Editing a minibinder against an acyl carrier protein

A site that mixes exposed hydrocarbon with charged and polar groups poses a problem of fit: a binder has to cover the greasy side chains without crowding them or stranding their polar neighbors. Here that site lay on an acyl carrier protein from Pseudomonadota, and the binder had 78 residues.

Target sequence: MSESDRLVPKLVSLLEDFTQDWDRDSEAPMTRDTKLLADLGFESIDIIQLLVAIEQDITHKKVPFDQLLMSKGRYVDDLSIGQIADFLAQHTA

Starting binder: SNPEELIIASIRVLLEMFFRAYERVYDLEEEGEEEGEEVEELLELIRYLLEVMAEFRKRDPEIFKEVVEEMLEEMAAQ

Modelled complex:
């Protein structure tokens, strides 16, 4: 089992708490393929707050999130739970 | 969880990323790499971070001002 695979349940749990008061359809389970903007309705301010919550609750240390956010496609493209898990596995092992 | 503490921490993370990106652009320009792909990516990140900072400032202007002032003082002390 990869470190990324171990992180996915932790991210799902955090995201369920993070979005518990949101007006969204929560019947579908969150998976590696769940996208922050398209599936969960994240706005840009929510993305930054989530990254802080990840540092506080999952990694307990600073993560170079500027590297995660860097890419010509990131502001047009979404982020999936799997992409975040893969990134964290590379930078916190 | 204290919502104000999350807002403060978020603004600090934004500022840290912004200043790190800005310093990297400056270093690349001194190395003669100002037209490289990395500078282009950093400038796009900086634009994004400034847009998010503007949203935090609109929602919590006093908190935003206080956090910016504290971080600038911390940087000057280094």
């Amino acid at each position: 089992m990869s470190e990324s695979d171990r992180l996915v349940p932790k991210l799902v749990s955090l995201l369920e708490d993070f979005t518990q008061d949101w007006d969204r359809d929560s019947e579908a389970p969150m998976t590696r393929d769940t996208k922050l903007l398209a599936d969960l309705g994240f706005e840009s301010i929510d993305i930054i707050q989530l990254l802080v919550a990840i540092e506080q609750d999952i990694t307990h240390k600073k993560v170079p999130f500027d590297q995660l956010l860097m890419s010509k496609g990131r502001y047009v493209d979404d982020l999936s739970i799997g992409q975040i898990a893969d990134f964290l596995a590379q930078h916190t092992a | 969880s204290n919502p104000e503490e999350l807002i403060i921490a978020s603004i600090r993370v934004l500022l840290e990323m912004f200043f790190r990106a800005y310093e990297r652009v400056y270093d690349l320009e001194e190395e003669g790499e100002e037209e490289g792909e990395e500078v282009e990516e950093l400038l796009e990140l900086i634009r994004y971070l400034l847009e998010v900072m503007a949203e935090f400032r609109k929602r919590d202007p006093e908190i935003f001002k206080e956090v910016v002032e504290e971080m600038l003082e911390e940087m000057a002390a280094q």

All structures and effects on binding were computed rather than measured, and may be mistaken. Binder helix 1 initially ran past target I48, Q49, V52, K62 and D66, while helix 2 lay across target S44, I45, L69, M70 and Y75. Each mutant was compared with the template, the best design up to that point. Edits always refer to binder residues.

The first mutant, A9->K, S10->W and L14->R, ranked far worse. In helix 1, A9 and S10 had grazed the area around target V52, and L14 had rested on target I48. No reliable complex emerged. Bulk and charge probably suited this largely nonpolar patch poorly, though the edits could not be separated.

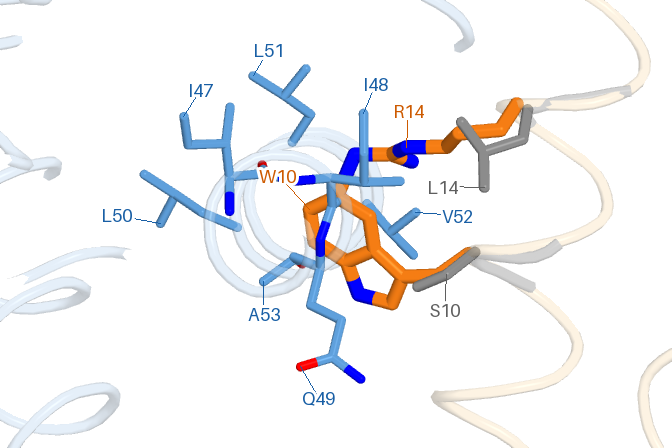
S10->W and L14->R overlaid on the template's pose near target I48, Q49 and V52, with old side chains gray, new ones orange and target residues blue. The close-ups each come from a single predicted structure, whose polar contacts are dashed; the discussion ignores those that don't recur across predictions.

M17->L with R59->K was expected to reduce affinity sharply. Binder M17 had reached target F65, D66 and L69, and R59 had lain against target I45. Both edits preserved chemical class, yet the mutant could not be placed with confidence. Side-chain shape or reach may have mattered at either position.

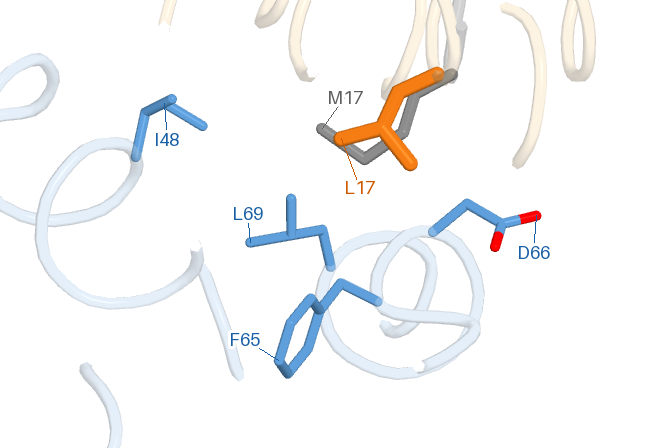
M17->L with target I48, F65, D66 and L69.

Combining L6->T, E40->W and Y48->I also gave a much worse ranking, and no dependable pose. Binder L6 had covered target Q49 and V52, Y48 had met target L69 and Y75, and E40 had lacked a regular partner. Losing the aromatic ring was one plausible cause.

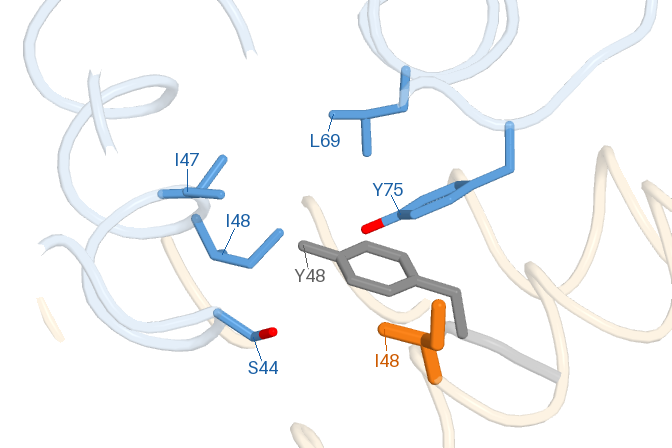
Y48->I with target S44, I47, I48, L69 and Y75.

Y48->W alone ranked better and became the template. The tyrosine in helix 2 had touched target L69 and Y75, whereas the tryptophan kept L69 and reached S44, I47 and I48. Its broader ring system seemed to fill this mostly hydrophobic area more completely. Elsewhere, binder A9 settled against target V52, and E41 formed hydrogen bonds to the backbone of target G73 and R74.

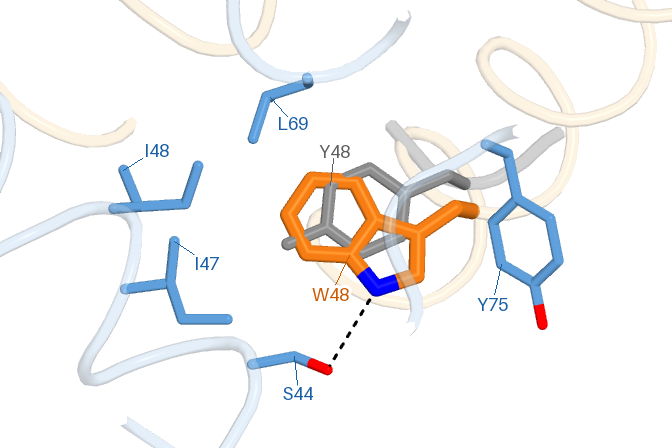
Y48->W with target S44, I47, I48, L69 and Y75.

L42->K was expected to reduce affinity and was dropped. The leucine had leaned on target M70, while the lysine formed a salt bridge with target D66. Binder A9, M17 and E41 also lost contacts. An exposed ion pair, competing with water, apparently did not repay the lost hydrophobic contact.

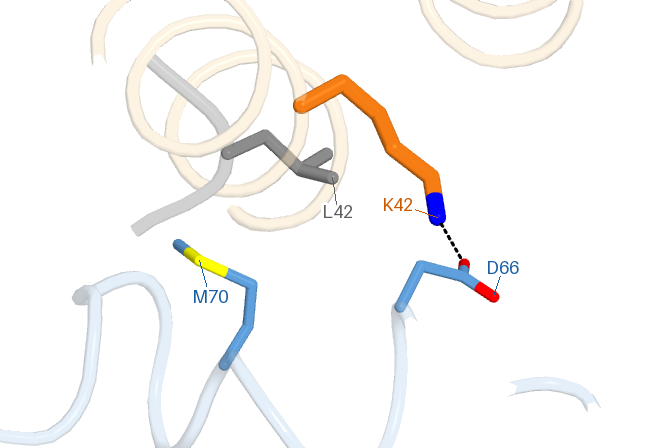
L42->K with target D66 and M70.

The R59->Y mutant ranked far below the template. The arginine had paired its charge with target E43 while lying along target I45. Tyrosine could offer nonpolar surface but no positive charge, which may explain why no credible complex was found.

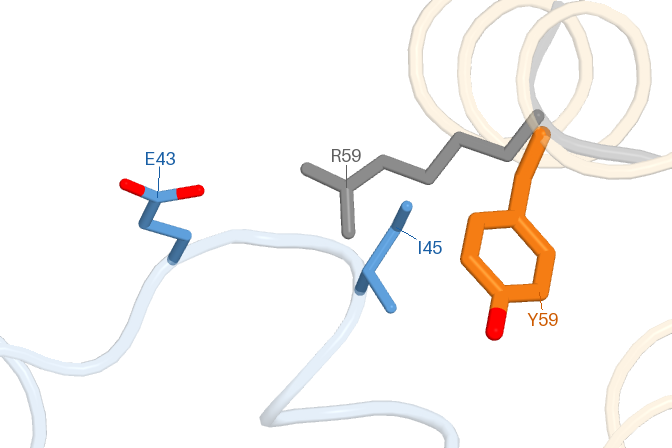
R59->Y overlaid on the template's pose, with target E43 and I45.

L6->T, A9->Q and L45->Y together left the ranking about the same, so the template stayed. Binder T6 only brushed target V52 and Q56, while Q9 still met V52. At binder position 45, tyrosine kept target L69 and M70 and exchanged D66 for Y75. With binder V13, M17 and E41 also losing contacts, gains and losses may have cancelled.

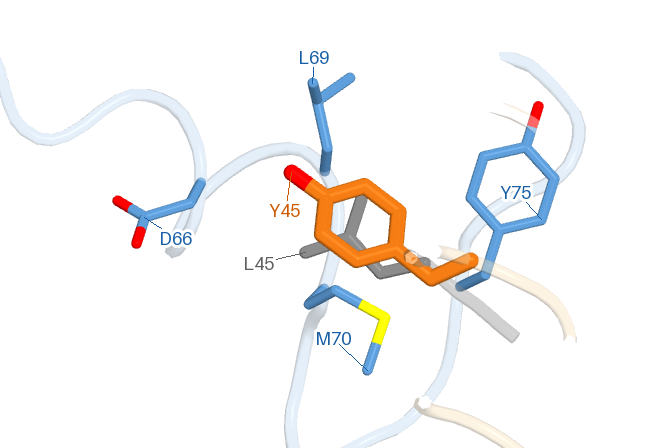
L45->Y with target D66, L69, M70 and Y75.

P3->K with V52->T was expected to enhance affinity, and both edits were carried forward. Binder position 3 had no lasting target contact in either form. Binder V52 had touched target S44 and I45, whereas the similarly sized threonine gave up I45 and hydrogen-bonded to S44. Binder L45 also shifted from target D66 to Y75. Pairing the two hydroxyls was a likely benefit, although the threonine was never tested alone.

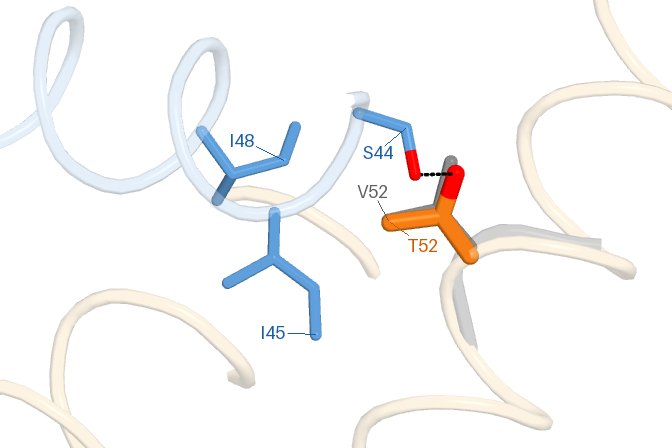
V52->T with target S44, I45 and I48.

The mutant carrying L6->D, E16->M and R20->E ranked much worse. Binder D6 left the leucine's place on target Q49 and V52, and M16 lost the salt bridge to target K62. Binder R20 had paired with target D66, so E20 put one negative charge beside another. That repulsion and the uncovered valine were both plausible costs.

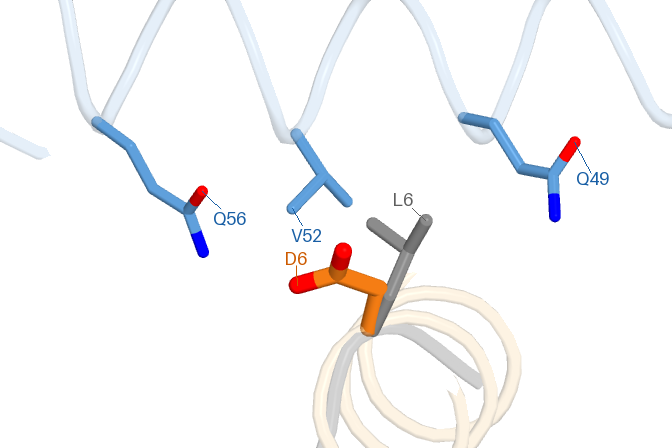
L6->D with target Q49, V52 and Q56.

For L14->Y, the prediction was a large drop in affinity. Both side chains touched target I48, but the surroundings changed. Binder L6 lost target Q49 as S10 gained it, and R20 lay less closely against target D66. Binder E55 gained a hydrogen bond to the backbone of target I45 but approached the like charge of target E43. The ring may have been too large to fit without shifting the interface.

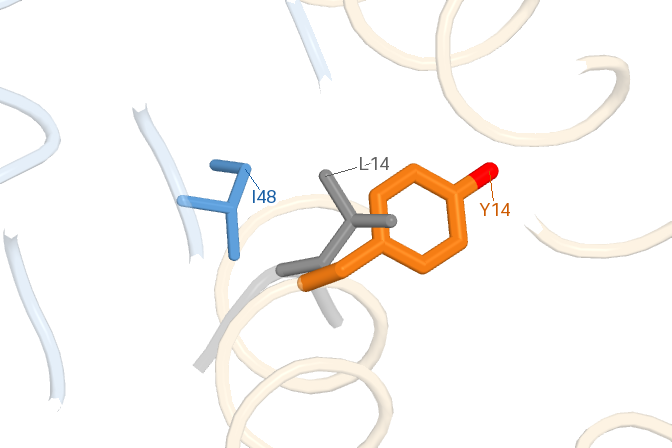
L14->Y with target I48.

R20->V plus E41->D ranked worse. Binder V20 scarcely reached target D66, the arginine's salt-bridge partner, while D41 stayed against target R74 and added G73. The missing ion pair looked the likelier cause, though neither edit was isolated.

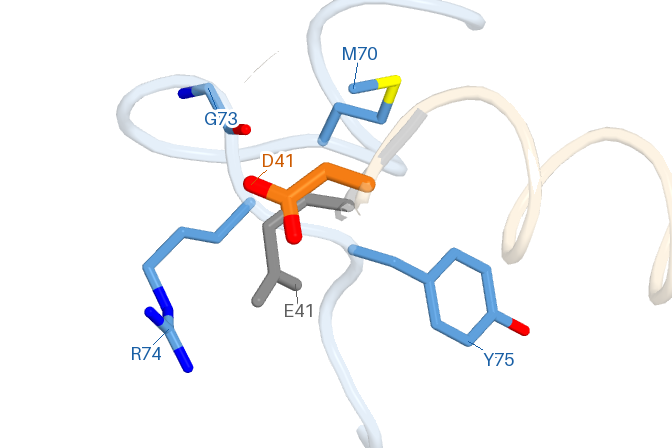
E41->D with target M70, G73, R74 and Y75.

E16->Q and F56->H were together expected to reduce affinity greatly. Neutral Q16 made only a glancing contact with target K62. Binder F56 had covered target I45 and I48, but histidine kept only I45, and binder W48 slipped from target I47. A smaller, more polar ring probably made a poorer cover for the isoleucines.

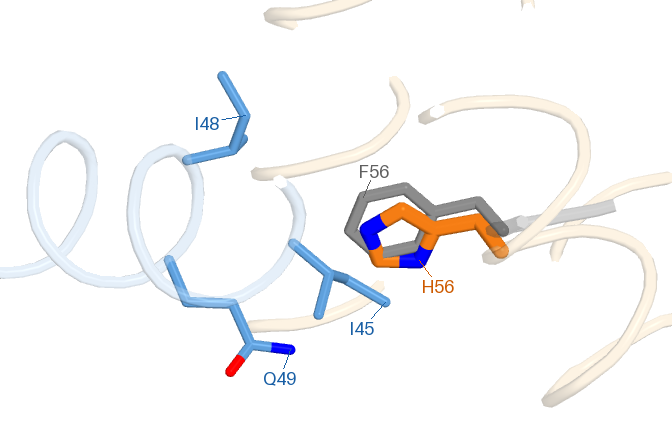
F56->H with target I45, I48 and Q49.

V39->Y made no appreciable difference to the ranking and was not kept. Neither side chain at this helix 2 position held a contact with the target, so the added ring presumably had nothing to engage.

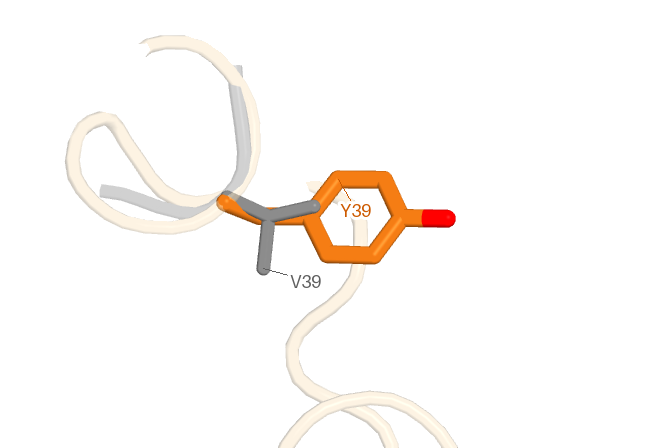
V39->Y, with no target residue near enough to be drawn.

With E16->Y and W48->L, the mutant ranked far worse. Binder Y16 found no partner in place of target K62. Binder L48 still touched target S44 and Y75 but lost the tryptophan's contacts with I47, I48 and L69, suggesting that it left the hydrophobic area underfilled.

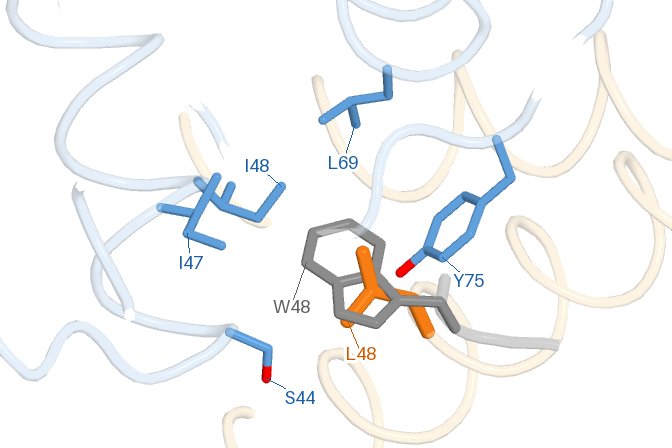
W48->L with target S44, I47, I48, L69 and Y75.

E16->F alone left predicted affinity essentially unchanged, and the template was retained. The salt bridge to target K62 vanished with nothing replacing it. That pair therefore seemed dispensable, which pointed to the accompanying edits in the earlier mutants that changed binder E16.

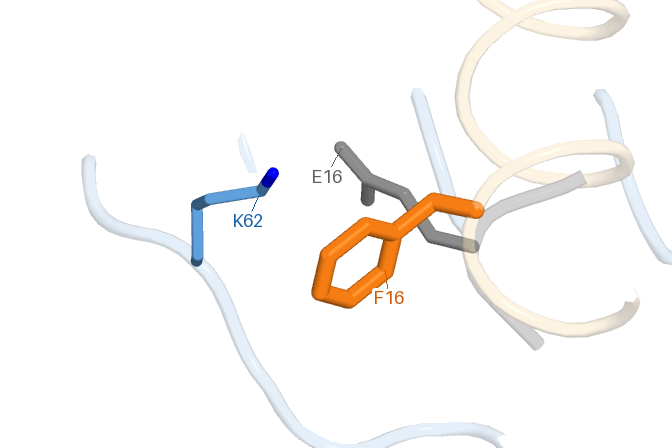
E16->F with target K62.

V13->S, A21->I and E41->A ranked better as a set and formed the new template. Binder S13 had less contact with target V52 than the valine had, but I21 reached target D66, which the alanine had not. Binder A41 kept target R74 and added M70. Binder S10 also gained target Q49, while R20 lay less closely against D66. The added nonpolar surface may have helped, but no single edit could be credited.

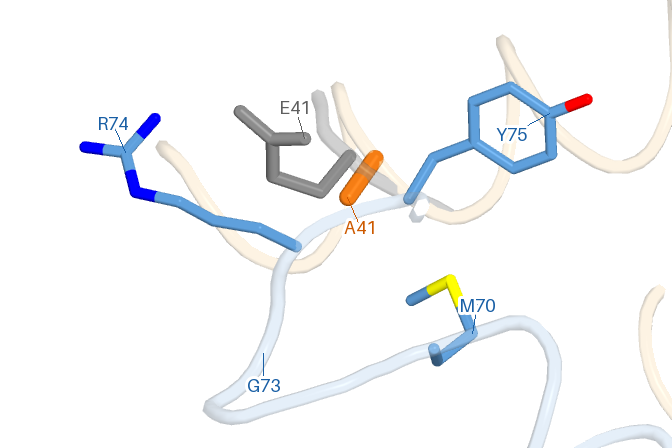
E41->A with target M70, G73, R74 and Y75.

S13->T with W48->Y was expected to reduce affinity. Binder T13 restored contact with target V52. Binder Y48 hydrogen-bonded to the backbone of target S44, but lost the tryptophan's contacts with target I47 and L69 and its hydrogen bond to Y75. This agreed with the earlier direct comparison of the two rings.

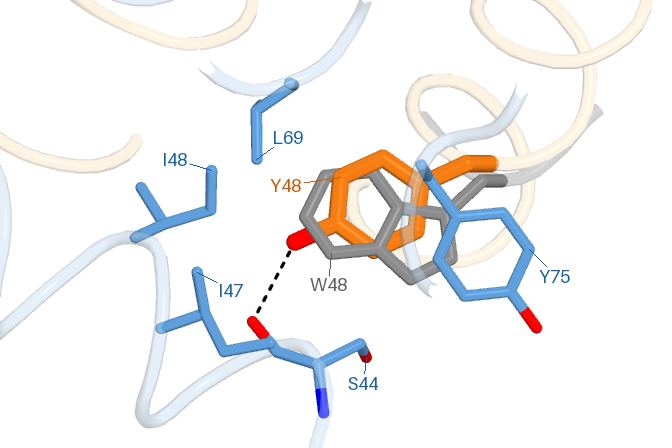
W48->Y with target S44, I47, I48, L69 and Y75.

The T52->L and F56->Y mutant ranked far worse. Binder L52 touched target S44, I45 and I48 but could not hydrogen-bond to the serine. Binder Y56 kept target I45 while losing I48 and Q49. The larger leucine may have displaced the neighboring ring, or the tyrosine hydroxyl may have fitted poorly.

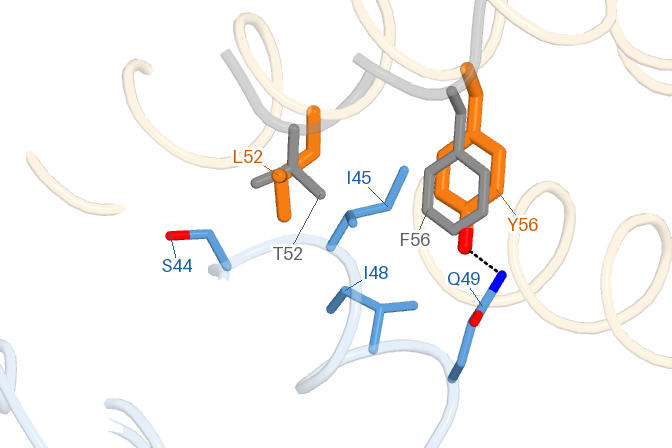
T52->L and F56->Y with target S44, I45, I48 and Q49.

The best design overall carried P3->K, V13->S, A21->I, E41->A, Y48->W and V52->T. It ranked far better than the start, and its interface was predicted with confidence.

Final binder: SNKEELIIASIRSLLEMFFRIYERVYDLEEEGEEEGEEVEALLELIRWLLETMAEFRKRDPEIFKEVVEEMLEEMAAQ

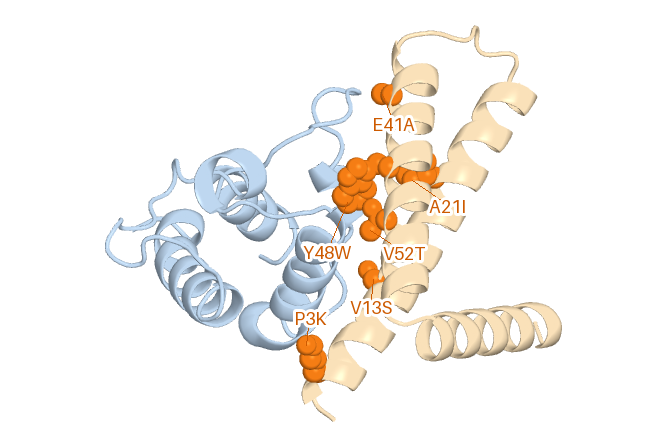
The final complex, with the target pale blue, the binder pale orange and side chains that differ from the start as orange spheres.

For this target, the predictions favored a fitted hydrophobic center with polar partners around it. The clearest preference was tryptophan at binder position 48, spanning target S44, I47, I48, L69 and Y75. Leucines suited binder position 14, against target I48, and position 42, against target M70. Evidence from combined edits supported a small hydroxyl side chain at binder 52 for target S44, phenylalanine at 56 over target I45 and I48, and nonpolar residues at 21 and 41. Binder L6, M17 and L45 completed the cover over target V52, L69 and M70.

Among charged residues, the predictions favored binder R59 beside target E43 and, less certainly, R20 beside target D66, while binder E16 appeared replaceable. They argued against shrinking the tryptophan, putting a bulky ring at binder 14, facing target D66 with an acid, or trading the hydrophobic contact on target M70 for a salt bridge.